# Substitutions in a minibinder against 7,8-dihydroneopterin aldolase

The binder covered a patch of 7,8-dihydroneopterin aldolase, from a Bacteroidales bacterium, where three kinds of surface met: a helix carrying aliphatic and acidic side chains, strands presenting tyrosines, and a loop rich in proline and glycine. All structures and binding changes described here came from computation, and none was measured.

Target sequence: MAIIEIERMHFYAHHGCYEEERVIGTYFTVDCKLDCDVRFAAKEDDLNKTVNYQTVYTLIQVELKKTSLLLEHIAYRIIKKIQAQFPQIKHVEVKISKLNPPMGGKIGAVSVTLSDKDID

Starting binder, 72 residues: GLLSEEELKRYRKIIEETIREFKEKKGDDYTPEDVGKAFQEVLRRIGRKFSKEELDVIKREFSYLQYKIMNQ

Folding the sequences together gives this model.
Amino acid sequence: MAIIEIERMHFYAHHGCYEEERVIGTYFTVDCKLDCDVRFAAKEDDLNKTVNYQTVYTLIQVELKKTSLLLEHIAYRIIKKIQAQFPQIKHVEVKISKLNPPMGGKIGAVSVTLSDKDID
Amino acid sequence: GLLSEEELKRYRKIIEETIREFKEKKGDDYTPEDVGKAFQEVLRRIGRKFSKEELDVIKREFSYLQYKIMNQ
Repeated sequence: MAIIEIERMHFYAHHGCYEEERVIGTYFTVDCKLDCDVRFAAKEDDLNKTVNYQTVYTLIQVELKKTSLLLEHIAYRIIKKIQAQFPQIKHVEVKISKLNPPMGGKIGAVSVTLSDKDID
Repeated sequence: GLLSEEELKRYRKIIEETIREFKEKKGDDYTPEDVGKAFQEVLRRIGRKFSKEELDVIKREFSYLQYKIMNQ
């Protein structure tokens, strides 16, 4: 079993419970962790036998463009899209971070981590 | 693109100054509603009308500078 990670994917997007957030937008990061069997792809040097991380990034990008109220909802949609595209994945974990949110104090990020165990 | 380099330079200065003013006045009480008020004040200070596409550029510039200032 191997773990494929795509870390610190940066997006400008329009998510949040405040109308101002959905109008103006701000910056988010996504971290994605996938458990999959890559032994055959590793032995055979076969791209078709592993998870294409470019495809994963594109799926995440599409979901990040869909304005949402809750970070949990974005994470849920991403997990479901990854599972649908790559049925061979045994575990999916997604972390969504809203960077430097204006919440009254100095806060580096507010994050939600969700996995397939949490929603299946 | 849509806005000249000279216009963008001027707008970035206005954006940065306005955000710092609101953040300084509000301190720990600076909220997304205050971010919205700061954005409206930026538009007022620039004083020209923008197309929808130009406004999207201003929103991106505002969001970037807001992010940078909050990250100080």

The binder's second helix and the loop before it lay against target Y18, E21, I24 and P102. Its third helix ran from target V23 and I24, across Y12 and Y27, to L99, N100 and P102. A script chose the substitutions, and each design was built on the running best and compared with it.

## Y30A and M70E

Binder Y30 and M70 both rested on target P102, and Y30 also shared a main-chain hydrogen bond with target G104. Predicted binding was weaker, and the starting design was kept. No reliable pose emerged. Either substitution could have removed nonpolar cover from the proline, one by shrinking and the other by adding charge.

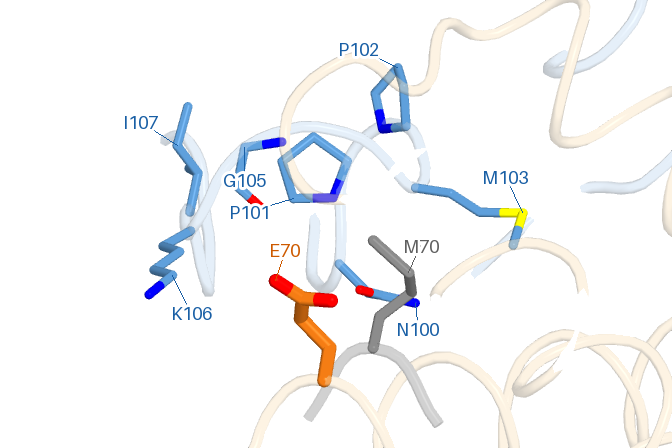
M70E is shown near target N100, P102 and K106, with the old side chain gray, the new one orange and target residues blue. Here and below, any dashes link polar atoms that lie close in one sampled model; some don't hold up in repeat predictions, and the text doesn't count them.

## F62R and Q72V

F62, on the binder's third helix, packed against target I24, while the terminal Q72 grazed target K106. This design was far inferior by the score and could not be placed with confidence. Arginine beside a hydrophobic isoleucine seemed the likelier cause, though the substitutions were not separated.

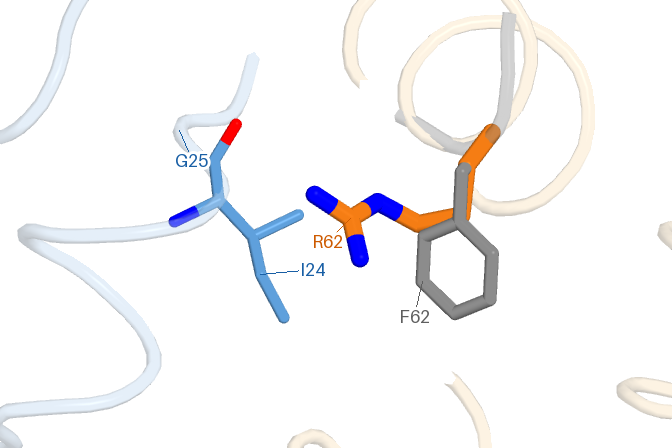
F62R, laid onto the earlier pose, is shown beside target I24 and G25.

## F39E

Binder F39 reached target I24 from the second helix. With glutamate there, predicted binding was much weaker. The pose was uncertain, but a carboxylate would presumably pay to shed its water and find no partner on isoleucine.

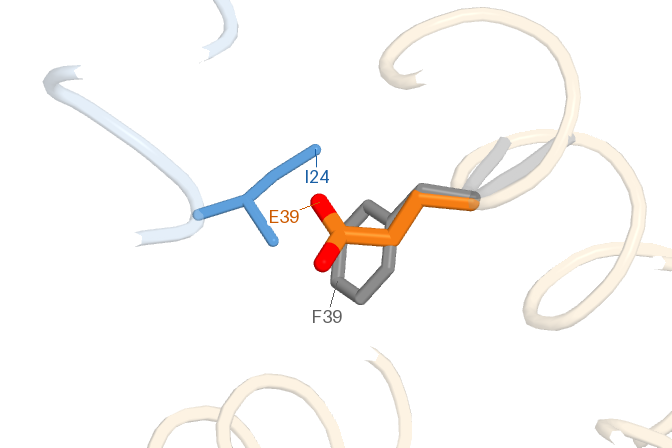
F39E is superimposed on the earlier pose next to target I24.

## F62L and Y67W

On the third helix, F62 touched target I24, while Y67 lay across target Y27, L99 and N100 and hydrogen-bonded to N100 through its backbone. Predicted binding was essentially unchanged, so neither substitution was kept. L62 only brushed I24, and W67 packed and hydrogen-bonded with N100 alone. Binder M70 left target P102, but binder S63 gained a hydrogen bond to target Y12, perhaps offsetting the lost packing.

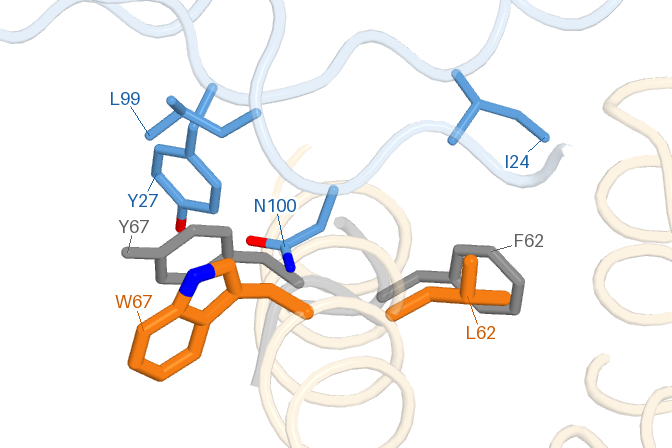
Y67W and F62L appear with target I24, Y27, L99 and N100.

## G36R

G36, in the binder's second helix, was just within reach of target E20 and I24. By the score, the arginine design was far inferior. It had no dependable pose. Although a salt bridge to E20 might have looked possible, there was probably too little room for so long a side chain.

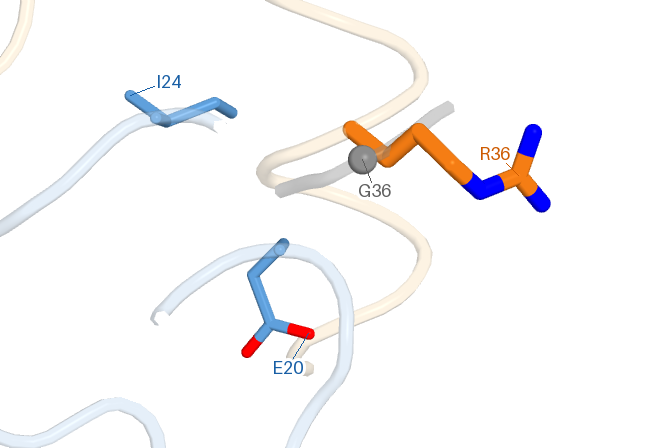
G36R is shown with target E20 and I24.

## K59F

K59, on the third helix, lay along target V23 and hydrogen-bonded to its backbone. Predicted binding became far weaker with phenylalanine. The new contacts could not be trusted, but a phenyl ring cannot supply that hydrogen bond, which may explain the loss.

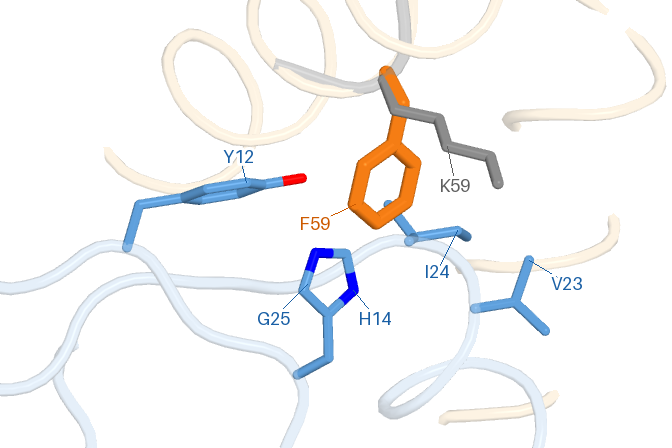
K59F, placed on the earlier pose, is shown near target Y12, V23 and I24.

## P32E and K59L

P32, on the second helix, touched target Y18, E21 and P102, and binder K59 held target V23. The pair proved far inferior by the score, with no convincing placement. Glutamate may have been repelled by target E20 and E21, and leucine lacked the lysine's hydrogen-bond donor.

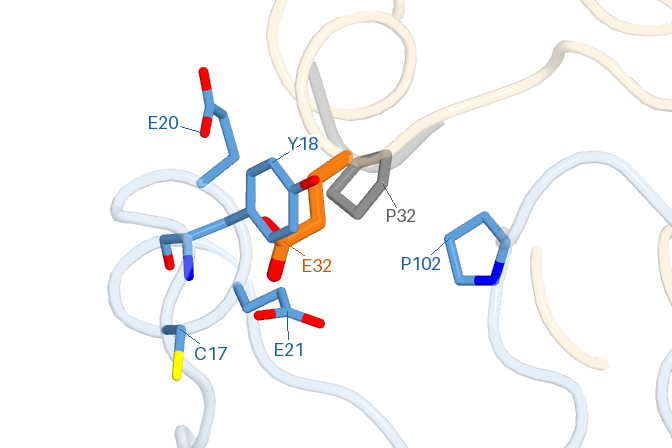
P32E is overlaid on the earlier pose among target Y18, E20, E21 and P102.

## K59H and R60Q

These neighbours on the third helix contacted target V23 and Y12, respectively. Predicted binding was much weaker, and the pose was unresolved. Histidine can donate a hydrogen bond but may have been too short to reach the V23 backbone; R60Q could also have contributed.

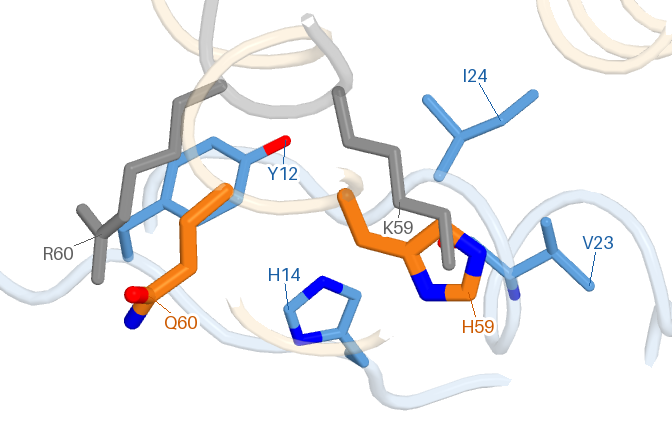
K59H and R60Q are shown with target Y12, H14, V23 and I24.

## E33D and R60K

Binder E33 leaned on target Y18, and binder R60 on target Y12. Both substitutions preserved charge, yet the design was inferior by the score, leaving the starting sequence as the running best. Without a reliable pose, poorer coverage of the tyrosine rings by smaller side chains was only a guess.

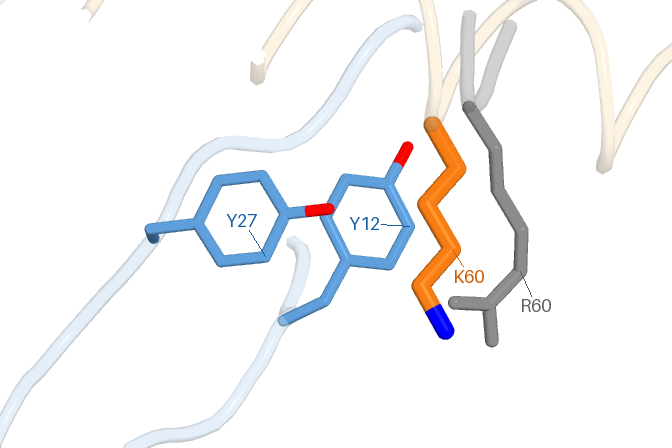
R60K is drawn beside target Y12 and Y27.

## V35F and M70L

V35 on the second helix and M70 on the third both touched target P102. Predicted binding was stronger, and this design became the running best. F35 kept P102 and also reached target E20, I24 and T26, while L70 settled on target N100. Binder Y30 gained target M103, although binder P32 lost target E21 and P102. The phenyl ring plausibly filled space between the target's helix and loop, but its share of the gain was not isolated.

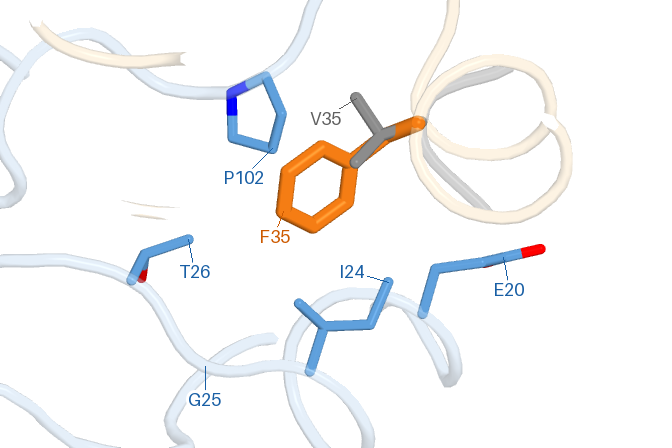
V35F is shown among target E20, I24, T26 and P102.

## K25R and N71L

K25, in the binder's first helix, had no lasting target contact, and N71, near the C terminus, was by now hydrogen-bonded to target N100. The design was superior by the score, and both substitutions were carried forward. L71 packed against N100, the backbone of binder Q72 gained a hydrogen bond to target K106, and R25 still made no steady contact. That pointed toward N71L without proving it.

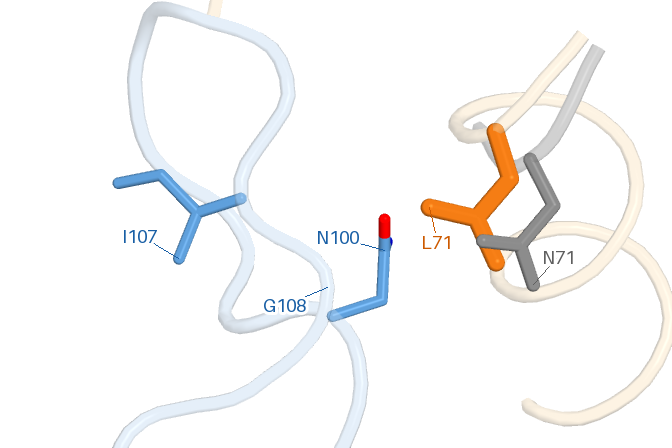
N71L appears with target N100, I107 and G108.

## P32I

In the running best, binder P32 packed only against target Y18. Isoleucine gave stronger predicted binding and was kept. It touched target Y18, E20 and E21 and formed a main-chain hydrogen bond with target P102. Binder D28 gained packing and a main-chain hydrogen bond with target G105, and binder S63 packed on target Y12, while binder R60 lost a backbone hydrogen bond to target Y27. Proline has no amide hydrogen, so the gain probably came from freeing a backbone donor as well as from broader packing.

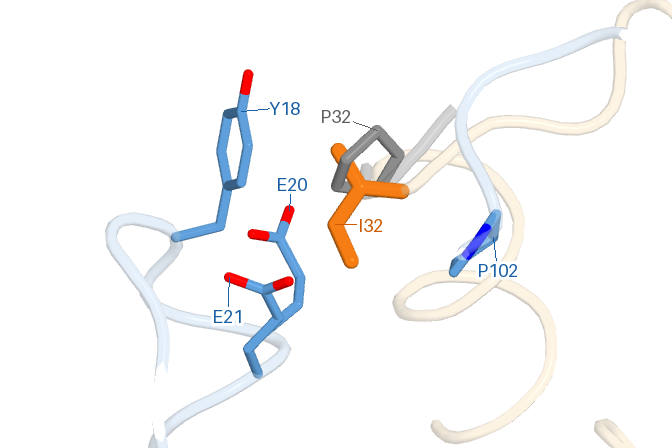
P32I is shown against target Y18, E20, E21 and P102.

## Q66H

Q66, on the third helix, only skimmed target N100 and P102. The histidine design was superior by the score and took over as the running best. H66 packed against P102, probably because a flat aromatic ring suits the face of a proline better than a flexible amide does.

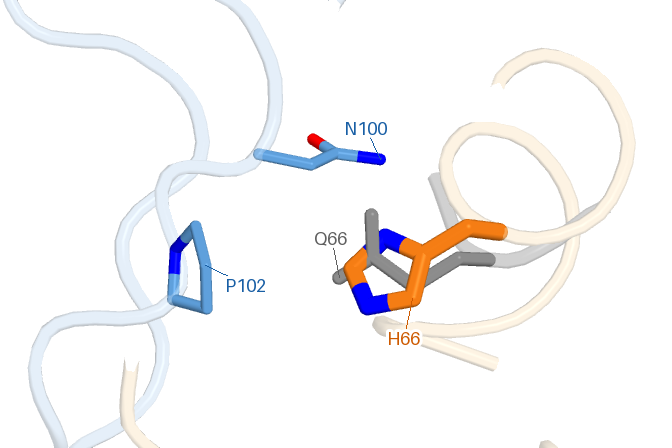
Q66H is drawn with target N100 and P102.

## R60E and Y67R

Binder R60 lay on target Y12, while binder Y67 covered target L99 and N100, its backbone bonded to N100. Predicted binding was far weaker. E60 kept Y12 and added a hydrogen bond to target Y27. R67 retained the packing but lost the backbone bond, binder L70 came away from target N100 and P102, and binder D28 stopped packing on target G105. The losses clustered along the target loop, suggesting Y67R as the cause.

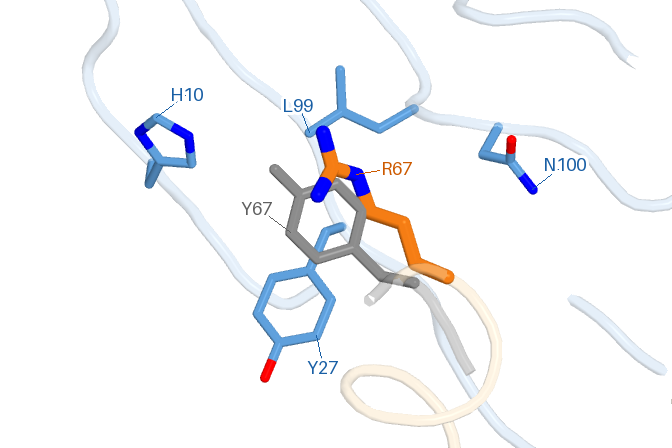
Y67R is shown near target H10, Y27, L99 and N100.

## I32P and R60E

Binder I32 touched target Y18, E20, E21 and P102 and bonded to the P102 backbone, while binder R60 rested on target Y12. By the score, this pair was far inferior. P32 kept only Y18, whereas E60 held Y12 and hydrogen-bonded to target Y27. Binder Y30 gained target M103, but D28 lost target G105 and Y67 lost its packing on target N100. Proline had apparently undone part of the backbone pairing with the target loop.

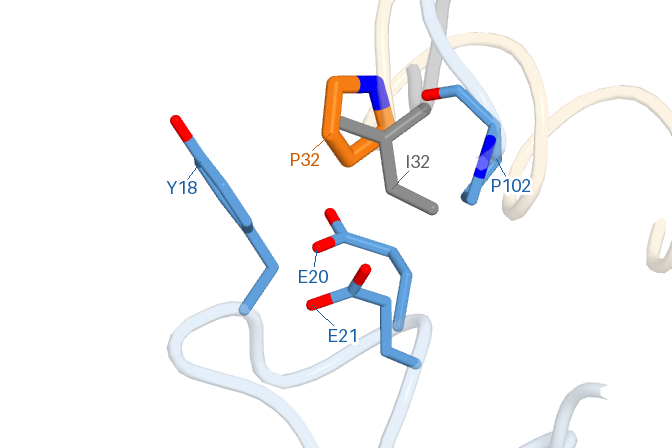
I32P appears with target Y18, E20, E21 and P102.

## R60E and Q72E

Binder R60 packed against target Y12, and the terminal Q72 had no persistent contact in the running best. Predicted binding stayed about level, and the design was not adopted. E60 still lay on Y12, and E72 remained free. Charge reversal at position 60 therefore seemed tolerable, implicating Y67R and I32P in the two preceding designs.

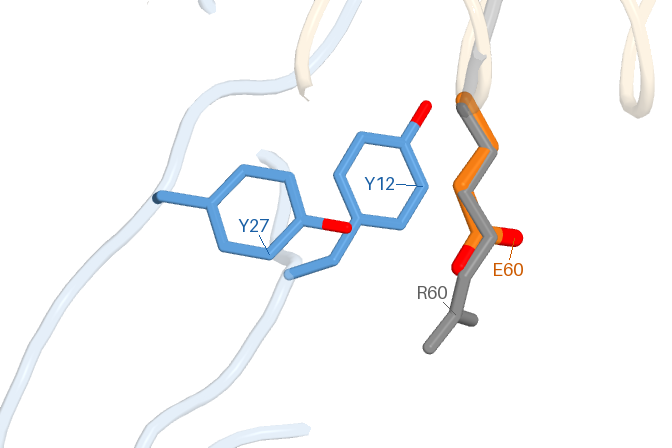
R60E is shown beside target Y12 and Y27.

## Q72E

Here the binder's last residue, which had no steady partner, was changed alone. The design was comparable by the score, and the running best stood. E72 barely reached target K106, probably too loosely for a useful salt bridge. It was thus unlikely to have masked a cost of R60E.

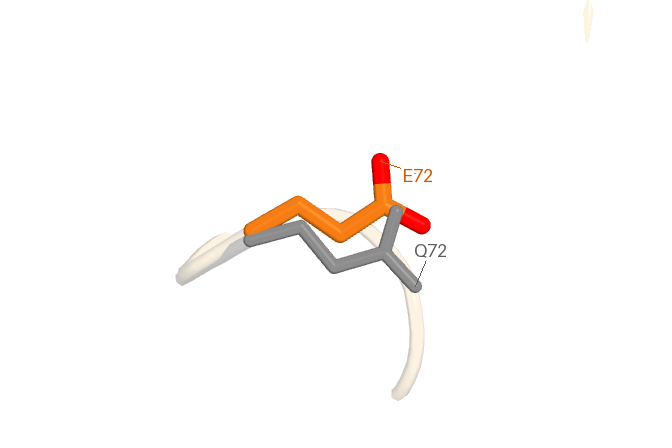
Q72E is shown with no target residue near enough to draw.

## I32P and Y67R

Binder I32 bridged target Y18, E20, E21 and P102, and binder Y67 sat on target L99 and N100. Predicted binding was much weaker. No trustworthy pose resulted, but each substitution had earlier accompanied losses along the target loop, and together they may have loosened it from both helices.

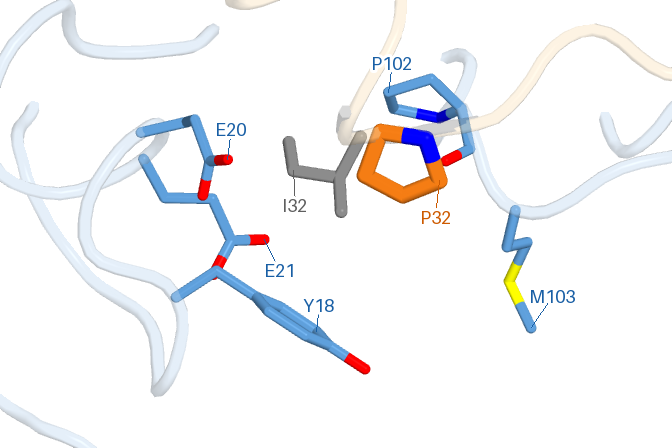
I32P, laid onto the earlier pose, is shown with target Y18, E20, E21, P102 and M103.

## D28L and I32P

D28, in the binder loop, packed and paired backbones with target G105, as I32 did with target P102. This design was far inferior by the score and was discarded. L28 merely grazed target G104 and G105, and P32 retained only Y18. Binder L70 lost target P102 and L71 lost target N100 and K106, although Y30 gained target M103. The proline was again the likely problem, with any cost of D28L unresolved.

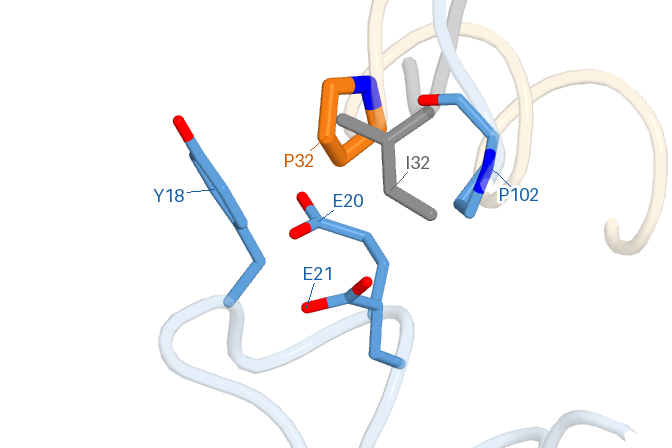
I32P is drawn among target Y18, E20, E21 and P102.

## The design carrying K25R, P32I, V35F, Q66H, M70L and N71L

The best design overall was the one completed by Q66H. Its predicted binding was far stronger than that of the starting design, and its interface was modelled with confidence.

Final sequence: GLLSEEELKRYRKIIEETIREFKERKGDDYTIEDFGKAFQEVLRRIGRKFSKEELDVIKREFSYLHYKILLQ

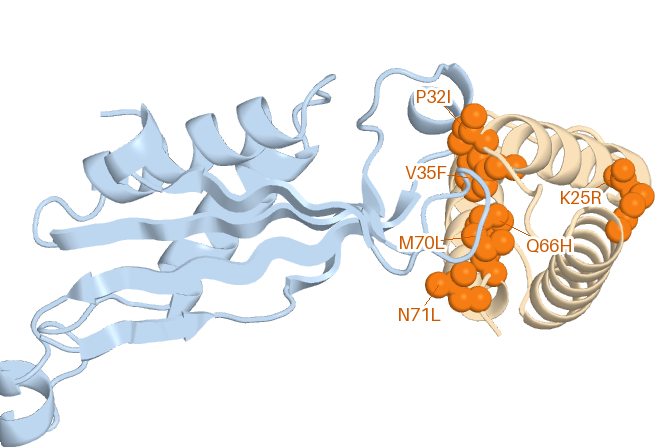
The whole final complex is shown with the target pale blue, the binder pale orange and side chains that differ from the start as orange spheres.

The predictions favored a binder that held the target loop from N100 to K106 by both backbone and side chains. Binder D28, Y30 and I32 paired their main chains with target G105, G104 and P102, so position 32 was best served by a nonpolar residue with a free amide hydrogen. Binder Y30, I32, F35, H66 and L70 surrounded target P102 with rings and aliphatic groups, and L71 lay against target N100 and K106. Only I32 and H66 were shown to help on their own; F35, L70 and L71 each arrived in a paired substitution.

Elsewhere, the predictions favored hydrophobic side chains at binder positions 35, 39 and 62 around target I24, lysine at 59 for the target V23 backbone, glycine over arginine at 36, and an aromatic residue at 67 beside target N100. Position 60 tolerated glutamate while staying on target Y12, and so did the loosely attached position 72. The choices to avoid were proline at 32, loss of the lysine at 59 and glutamate at 39, along with, on the weaker evidence of paired substitutions, charged side chains at 32, 62, 67 and 70.